# Reading a Helical Minibinder Against a DUF2487 Family Protein

The target was a DUF2487 family protein, and the binder was a 92-residue minibinder built from helices. Swaps were tried one mutant at a time, each made on the current lead, meaning the best-ranked design up to that point. Everything said here about structure and binding was computed, not measured in an experiment.

Target sequence: MKWTKQDLQQYVQAKEYIDTIILPLIPFHFLTDSSLEKDAFQREVLSVFIRELEKEITGRVMLCPDYNYLKSADKKTEVVRINSWVENIRSQPFDHFFFITADSGWKKFDQAMQGTLIWNPHIVTESMQAREKQSVVHSQVQQVGELIRSYWQDDK

Starting design: MMENLIEQALQAIVDVNTNPNDQVAIDVAEEFDKLIEVLADAKKASDYKKALKIIKKILKIAKNQNSELAKKIKKTSKKLIKDAKKAIKEQQ

Predicted complex (target, then binder):
């Protein structure tokens, strides 16, 4: 399910089945001109990956709106804000919180976050053929989907 | 060729994601990120030589630790070294 009018109508009647939050951690910046186009492309790929991941593991998952952050932001400060989002969302009976990122810099804050950080690195490039891009995204979706399913099997 | 190396690197990242409290996970994450970036556009022997250098650094990090994750990363890094050397030879 996504945070849309139509899906939320269904969510209200299916709360006992939708027990998992996905919160995408999505960066942007205006730091250096030479990296803007590349980093915007990588952000677009991450968004496609997140959309396809929700389709792959639909049935237990609520995909939240993106947590947008500045690439230069102090991640210690961002963790405090992210945890405040989690506290608000816990007003509903969610058992699992997954933070999806392509930024390895989050790994050192993993233990401070109130949920499970999943790092999905940037692989797709602009120079790849469309078929290659689709194949890489599909492989990453399958990998992360299986990882999330493994957390479900552990009964937390 | 590129699919095989990236697939192995992705499997190592799964191991990192399932061991969040292991210090090896923190220590190798940036190096795996660099490795994936190099492999994603790899076409020439020089690209695979860069990848090999990064893989050897990851192996060195894993060898200094004794956790279950360190053992898995060590095993994967040795396979990656073998395959990267093969890729270098095929592109020469």
């Amino acid at each position: 399910m996504k945070w849309t009018k139509q899906d939320l109508q269904q969510y209200v009647q299916a709360k006992e089945y939708i027990d998992t939050i996905i919160l995408p951690l999505i960066p942007f910046h205006f730091l250096t001109d030479s990296s803007l186009e590349k980093d915007a492309f990588q952000r677009e790929v991450l968004s496609v990956f997140i959309r396809e991941l929700e389709k792959e593991i639909t049935g237990r998952v609520m995909l939240c709106p993106d947590y947008n952050y500045l690439k230069s932001a102090d991640k210690k400060t961002e963790v405090v804000r992210i945890n405040s989002w989690v506290e608000n969302i816990r007003s509903q009976p969610f058992d699992h919180f997954f933070f999806i990122t392509a930024d390895s810099g989050w790994k050192k804050f993993d233990q401070a976050m109130q949920g499970t950080l999943i790092w999905n690195p940037h692989i797709v490039t602009e120079s790849m053929q469309a078929r290659e891009k689709q194949s890489v995204v599909h492989s990453q979706v399958q990998q992360v989907g299986e990882l999330i399913r493994s957390y479900w099997q552990d009964d937390k | 060729m590129m699919e095989n190396l990236i697939e192995q690197a992705l499997q190592a990242i799964v191991d990192v994601n399932t061991n969040p409290n292991d210090q090896v996970a923190i220590d190798v994450a940036e190096e795996f990120d660099k490795l994936i970036e190099v492999l994603a556009d790899a076409k020439k022997a020089s690209d695979y030589k860069k990848a090999l250098k990064i893989i050897k650094k990851i192996l060195k990090i894993a060898k200094n630790q004794n956790s279950e994750l360190a053992k898995k990363i060590k095993k994967t890094s040795k396979k990656l070294i073998k395959d990267a050397k093969k890729a270098i030879k095929e592109q020469q």

In the modelled complex, the first two helices of the binder lay against the target, while helices 3 and 4 sat away from it. The target offered a strand (Leu117 to Asn120), the loop after it (Pro121 to Met128) and several flanking helices.

From helix 1, the binder's Ile6 and Leu10 packed on target Ile123, Ile13 on Trp119 and Pro121, and Val14 on Gln143. The side chain of Asn17 hydrogen-bonded to the backbone of Trp119. From helix 2, Ile26 packed on Lys108, Ala29 on Lys107 and Trp119, Phe32 on Trp119, and Ile36 on Pro121 and Ile123. Asp33 hydrogen-bonded to Ser104, Glu37 formed a salt bridge with Lys38, and Asp41 hydrogen-bonded to Thr125 and Ser127. It was a greasy center with a polar rim.

## 1. V16T and I36R

With V16T and I36R introduced into the binder together, binding to the target was predicted to weaken. The starting design remained the current lead. Val16, on helix 1, had only grazed target Lys107 and Trp119, whereas Ile36, on helix 2, had packed on Pro121 and Ile123. The mutant's pose was too uncertain to read new contacts from. A charged arginine probably suited that nonpolar patch poorly, though the two swaps were not separated.

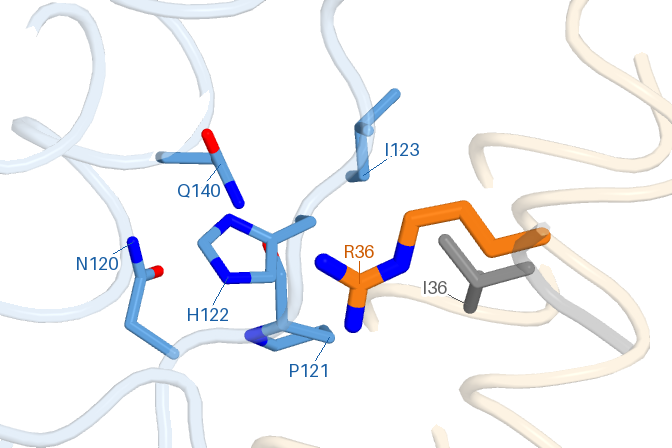
Close-up of I36R, laid onto the earlier design's pose, with the old side chain in gray, the new one in orange and target residues Asn120, Pro121, His122, Ile123 and Gln140 in blue. The close-ups each come from a single predicted structure, whose polar contacts are dashed; a bond that most other predictions lack is treated as absent in the text.

## 2. E7K and A12V

From what the model said, E7K and A12V together likely enhanced binding, and by a large margin. This mutant became the current lead. Both positions were on helix 1, and neither touched the target steadily before or after. The changes appeared nearby: Ile6 now packed on target Val136, Ile13 on Ile123 and Val16 on Lys107, while Asp41 lost its contacts with Thr125. The added nonpolar contacts may have helped, but the pair could not be credited to either swap alone.

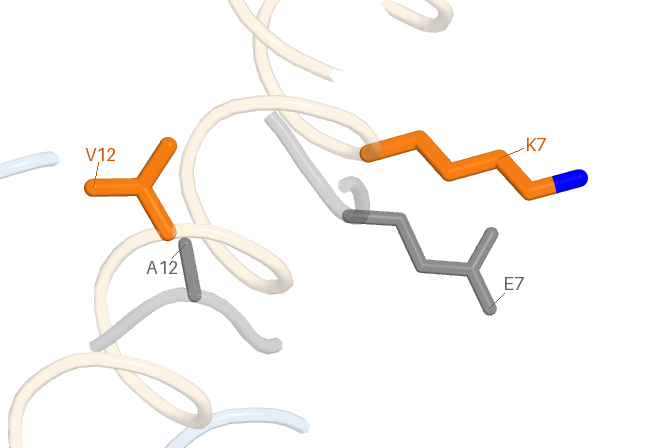
Close-up of E7K and A12V, with no target residue close enough to be drawn.

## 3. L10M and A45E

For the L10M and A45E mutant, the interface with the target was predicted to bind worse, so the current lead stayed. Leu10, on helix 1, had packed on target Ile123 and Gln143, and its backbone had hydrogen-bonded to Gln143. Met10 kept the packing and added Ser139 and Gln140, but the backbone bond was gone. Residue 45, on helix 3, met no target residue in either form. Losing that bond may have mattered, but the swaps came as a pair.

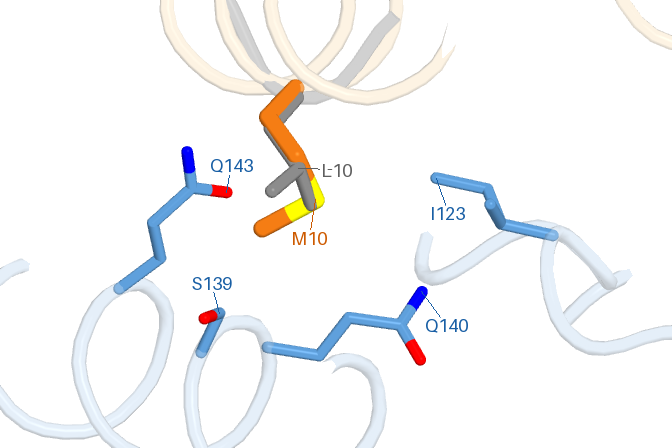
Close-up of L10M, with target residues Ile123, Ser139, Gln140 and Gln143.

## 4. V16I

For the V16I mutant, the predicted strength of binding shrank, and the current lead was kept. Val16 sat on helix 1 against target Lys107 and Trp119, and Ile16 packed on the same two residues. Elsewhere, the backbone hydrogen bond from Leu10 to Gln143 disappeared. Isoleucine is slightly larger than valine, so the extra bulk may have nudged the helix.

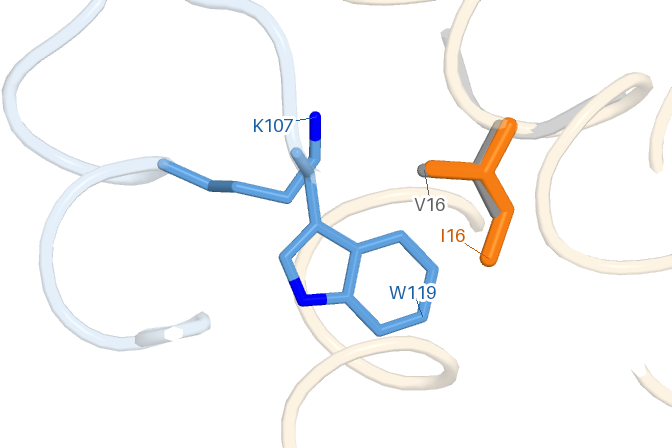
Close-up of V16I, with target residues Lys107 and Trp119.

## 5. A29S and E37D

A29S and E37D in the binder: predicted to leave binding to the target about as it was. The current lead did not change. On helix 2, Ala29 had packed on target Lys107 and Trp119, with its backbone hydrogen-bonded to Ser104, and Ser29 did the same. Further along that helix, Glu37 had brushed Lys38, and Asp37 brushed Lys38 and Gln42. Both swaps were mild, one between small residues and one between acids, which fits the flat result.

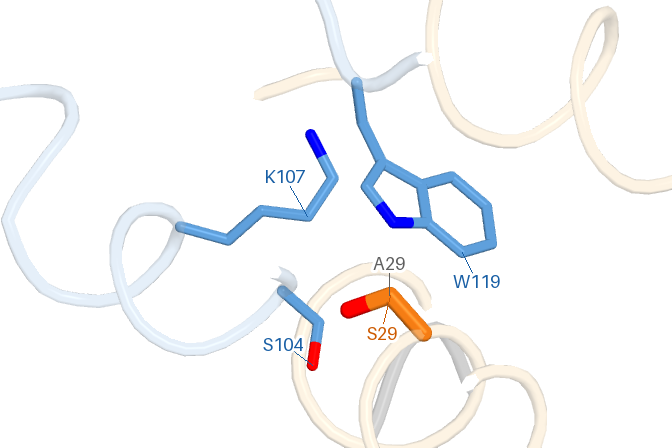
Close-up of A29S, with target residues Ser104, Lys107 and Trp119.

## 6. N19R

Within the binder, the N19R change was predicted to decrease its affinity for the target, and the current lead held. Residue 19 sat in the loop between helices 1 and 2, and neither asparagine nor arginine had a steady partner on the target. The one recorded loss was Leu10's backbone hydrogen bond to Gln143, some distance away. The contacts did not really explain the drop.

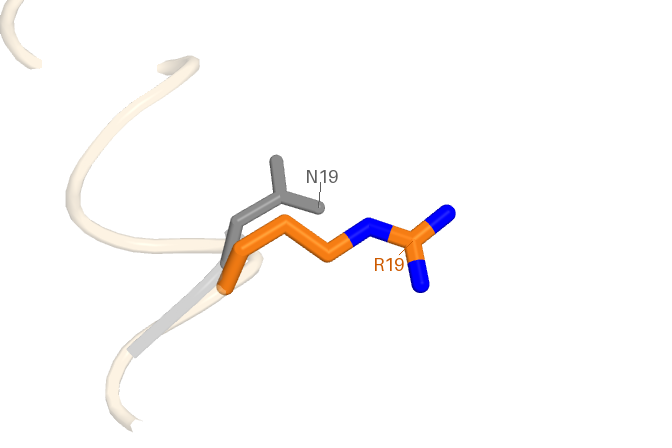
Close-up of N19R, with no target residue close enough to be drawn.

## 7. L10E and N17R

With L10E and N17R introduced together, binding to the target was predicted to weaken, leaving the current lead in place. Both sat on helix 1. Leu10 had packed on target Ile123 and Gln143, and Glu10 only skimmed its neighbors. Asn17 had hydrogen-bonded to the backbone of Trp119 and packed on Trp119 and Leu147. Arg17 kept a bond to that backbone and added others, to Asn120 and Gln143 among them.

More hydrogen bonds did not bring a better prediction. Placing a charged glutamate beside nonpolar Ile123 was one plausible cost, but the two swaps were not tested apart.

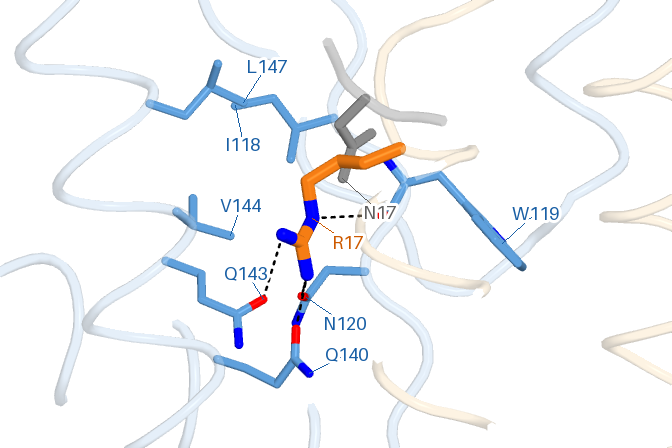
Close-up of N17R, with target residues Ile118, Trp119, Asn120, Gln140, Gln143, Val144 and Leu147.

## 8. A29L and D33L

From what the model said, A29L and D33L together likely diminished binding, and severely. The current lead stayed. Both were on helix 2. Asp33 had hydrogen-bonded to target Ser104 and Trp119, despite the like charge of nearby Asp103, but Leu33 merely packed on Pro121. Leu29 held on to Trp119 but lost Lys107 and the backbone bond to Ser104. Phe32 also came away from Trp119 and Pro121. Leucine cannot replace aspartate's polar bonds, which probably contributed, though the pair left the shares unknown.

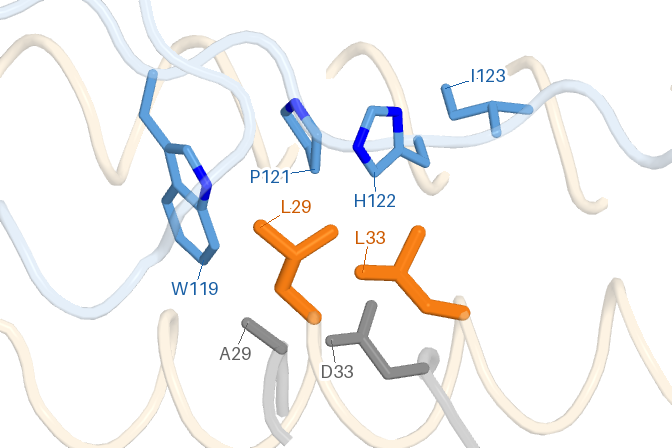
Close-up of D33L and A29L, with the old binder laid onto the new pose and target residues Trp119, Pro121, His122 and Ile123.

## 9. I36A and K78R

For the I36A and K78R mutant, the interface with the target was predicted to bind better. It became the current lead. Ile36, on helix 2, had packed on target His122, which Ala36 hardly reached. Position 78, on helix 4, had no steady target contact with either residue. Phe32 gained packing on Ile123, while Ile26 lost Lys108. The smaller alanine may have let neighboring Phe32 settle closer, but K78R came along and its share was not isolated.

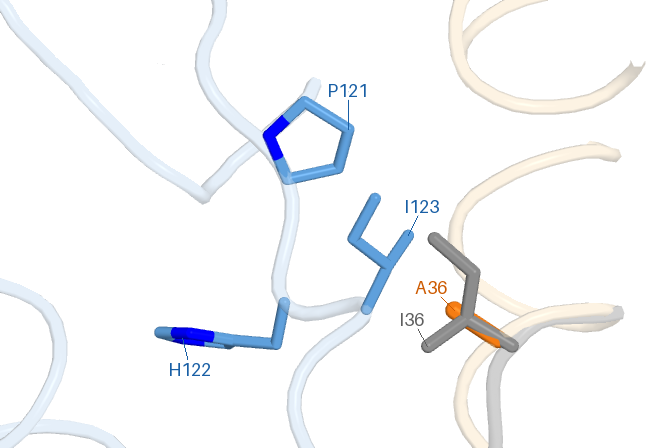
Close-up of I36A, with target residues Pro121, His122 and Ile123.

## 10. N19R and I61L

For the N19R and I61L mutant, the predicted strength of binding shrank sharply, and the current lead remained. Position 19 was in the loop after helix 1 and position 61 on helix 3, and neither residue met the target before or after. Leu10 gained packing on Gln140 but lost its backbone hydrogen bond to Gln143. Those small shifts did not account for so large a fall, and the two swaps could not be told apart here.

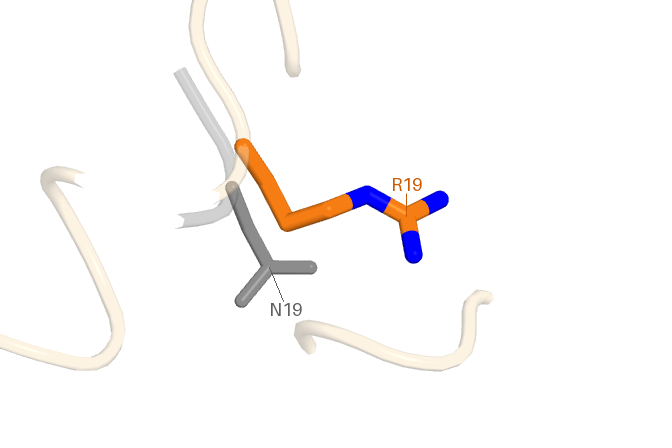
Close-up of N19R, with no target residue close enough to be drawn.

## 11. V16I and N17F

V16I and N17F in the binder: predicted to weaken binding to the target greatly. The current lead was unchanged. These helix 1 neighbors had done different jobs: Val16 packed on target Lys107 and Trp119, while Asn17 hydrogen-bonded to the backbone of Trp119 and packed on Trp119 and Leu147. The mutant's pose was not dependable enough to list new contacts. Phenylalanine's side chain cannot form asparagine's hydrogen bond, a likely part of the loss, though V16I was present too.

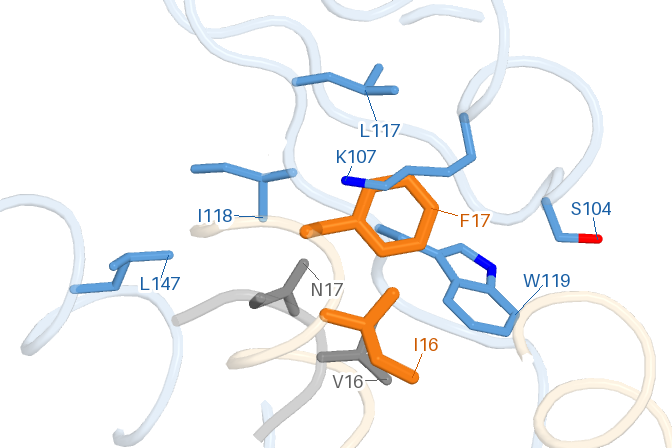
Close-up of N17F and V16I, with target residues Ser104, Lys107, Leu117, Ile118, Trp119 and Leu147.

## 12. V38L and I58L

Within the binder, the V38L and I58L changes were not predicted to alter its affinity for the target appreciably. The current lead carried on. Position 38 was on helix 2 and position 58 on helix 3, and neither met the target in either form. Both swaps exchanged one nonpolar residue for another away from the interface, which is consistent with the small effect.

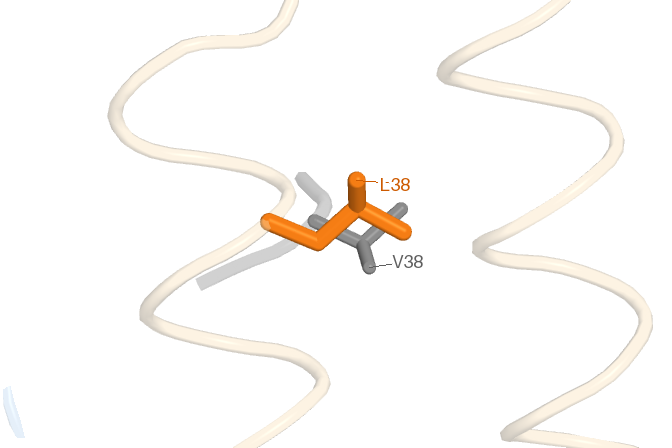
Close-up of V38L, with no target residue close enough to be drawn.

## 13. D15F

With D15F introduced into the binder, binding to the target was predicted to stay about the same, so the current lead stood. Residue 15, on helix 1, had no steady target contact as either aspartate or phenylalanine. Asn21 gained hydrogen bonds to target Asp110 and the backbone of Gln111, and Ile26 packed on Lys108 again. Those gains brought no predicted benefit, and the contacts did not show why.

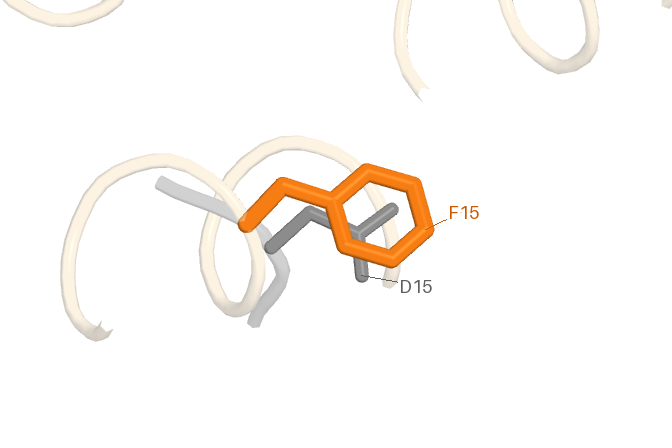
Close-up of D15F, with no target residue close enough to be drawn.

## 14. N19R

From what the model said, N19R, now alone on the newer lead, likely diminished binding. The current lead was retained. The arginine in the loop between helices 1 and 2 again had no steady partner on the target. Ile6 gained packing on Met128, while Leu10 lost its backbone hydrogen bond to Gln143. As before, the contacts gave no firm reason.

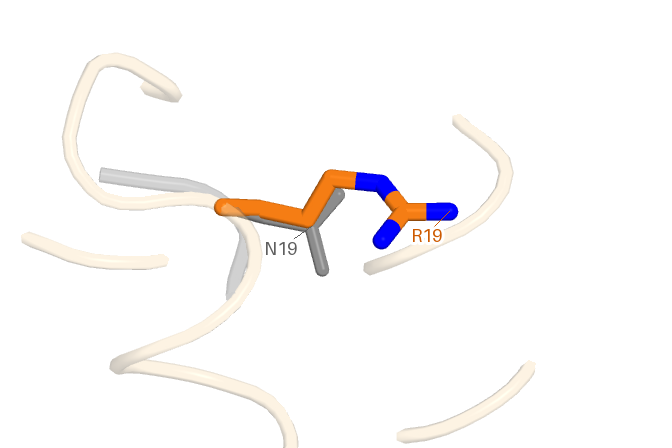
Close-up of N19R, with no target residue close enough to be drawn.

## 15. D33Y

For the D33Y mutant, the interface with the target was predicted to bind far worse, and the current lead stayed. On helix 2, Asp33 had hydrogen-bonded to Ser104 and Trp119 of the target. Tyr33 only brushed Lys71 and Ser104, and Ala29 lost its packing on Lys107. Tyrosine is much larger than aspartate and lacks its charged group, so it probably could not fill the same role.

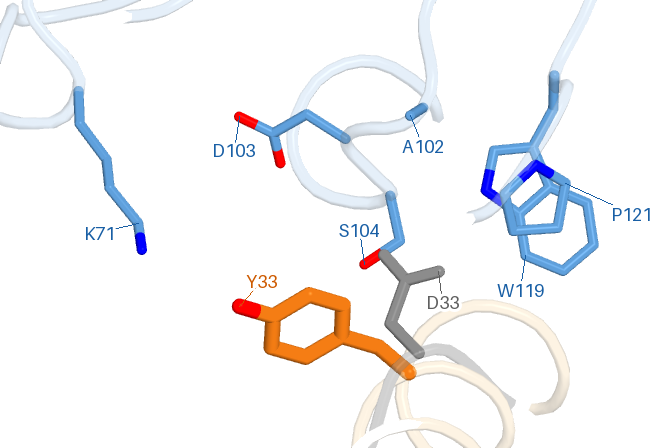
Close-up of D33Y, with target residues Lys71, Ala102, Asp103, Ser104, Trp119 and Pro121.

## 16. F32L

For the F32L mutant, the predicted strength of binding shrank greatly, and the current lead was kept. Phe32, on helix 2, had packed on target Trp119, Pro121 and Ile123, at the heart of the nonpolar patch. With Leu32, the model gave no pose reliable enough to describe. Leucine is nonpolar too, so the missing aromatic ring was the likelier reason.

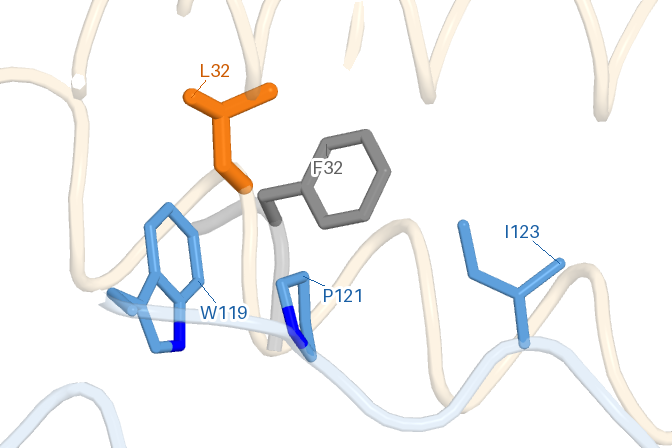
Close-up of F32L, with target residues Trp119, Pro121 and Ile123.

## 17. Q8L

Q8L in the binder: predicted to strengthen binding to the target. This mutant became the current lead. Residue 8, on helix 1, made no steady target contact as glutamine or as leucine. Around it, Met2 gained packing on target Met128, and Ile6 and Ala9 on Ile123. Leu10 gave up Ile123 and Gln143, including its backbone bond. The nonpolar leucine may have favored a slightly different seating of helix 1.

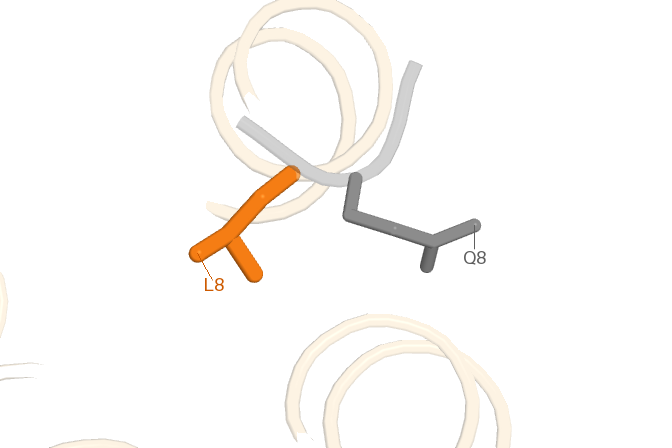
Close-up of Q8L, with no target residue close enough to be drawn.

## 18. I26D

Within the binder, the I26D change was predicted to decrease its affinity for the target, and the current lead stayed. Ile26, on helix 2, had packed on target Lys107 and Lys108, and Asp26 kept only Lys107. Met2, Ile6 and Ala9 lost the packing they had just gained, while Leu10 returned to Ile123 and Gln143. An acid near lysines might sound helpful, but no salt bridge appeared, and the lost nonpolar surface may have cost more.

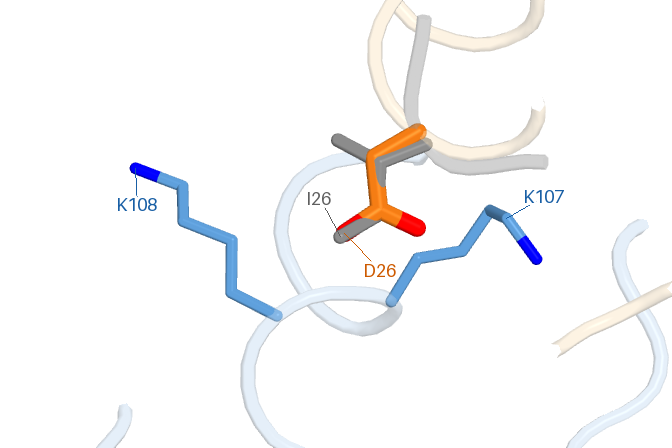
Close-up of I26D, with target residues Lys107 and Lys108.

## The final design

The last lead, and the best overall, carried E7K, Q8L, A12V, I36A and K78R. It was predicted to bind far better than the starting design, with a confidently modelled interface.

Final design: MMENLIKLALQVIVDVNTNPNDQVAIDVAEEFDKLAEVLADAKKASDYKKALKIIKKILKIAKNQNSELAKKIKKTSRKLIKDAKKAIKEQQ

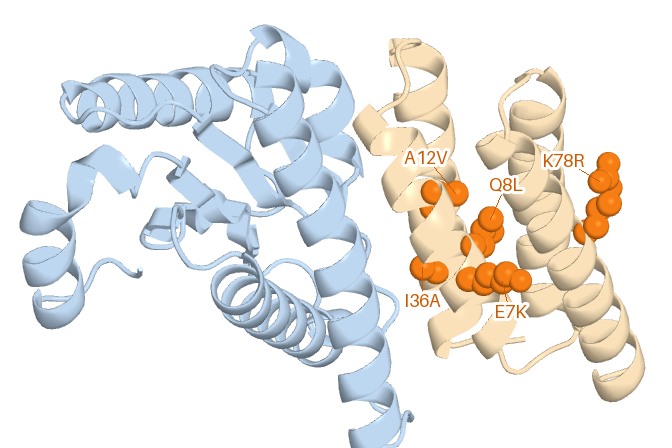
The whole final complex, with the target in pale blue, the binder in pale orange and the side chains that differ from the start as orange spheres.

## What this target wants from a binder

The predictions favored a nonpolar face on helices 1 and 2, set against Trp119, Pro121 and Ile123 of the target. Phe32 was its clearest anchor, since even leucine there was predicted to be much worse. Ile6, Ala9 and Ile13 completed that face in the final model, though none was itself swapped.

Polar residues mattered at particular points. Aspartate was strongly favored at position 33, where it bonded to Ser104 and Trp119. Asparagine looked best at 17, though both replacements there were tested alongside other swaps.

Size mattered too. Valine was favored over isoleucine at 16. Alanine or serine appeared to suit position 29, and alanine position 36, but those readings came from paired swaps. At 26, isoleucine was favored over aspartate.

The predictions advised against arginine at 19, for reasons the contacts did not reveal. They also warned against counting contacts: Arg17 came with more hydrogen bonds in a weaker mutant, while Q8L helped without touching the target. Swaps outside the interface deserved testing as well.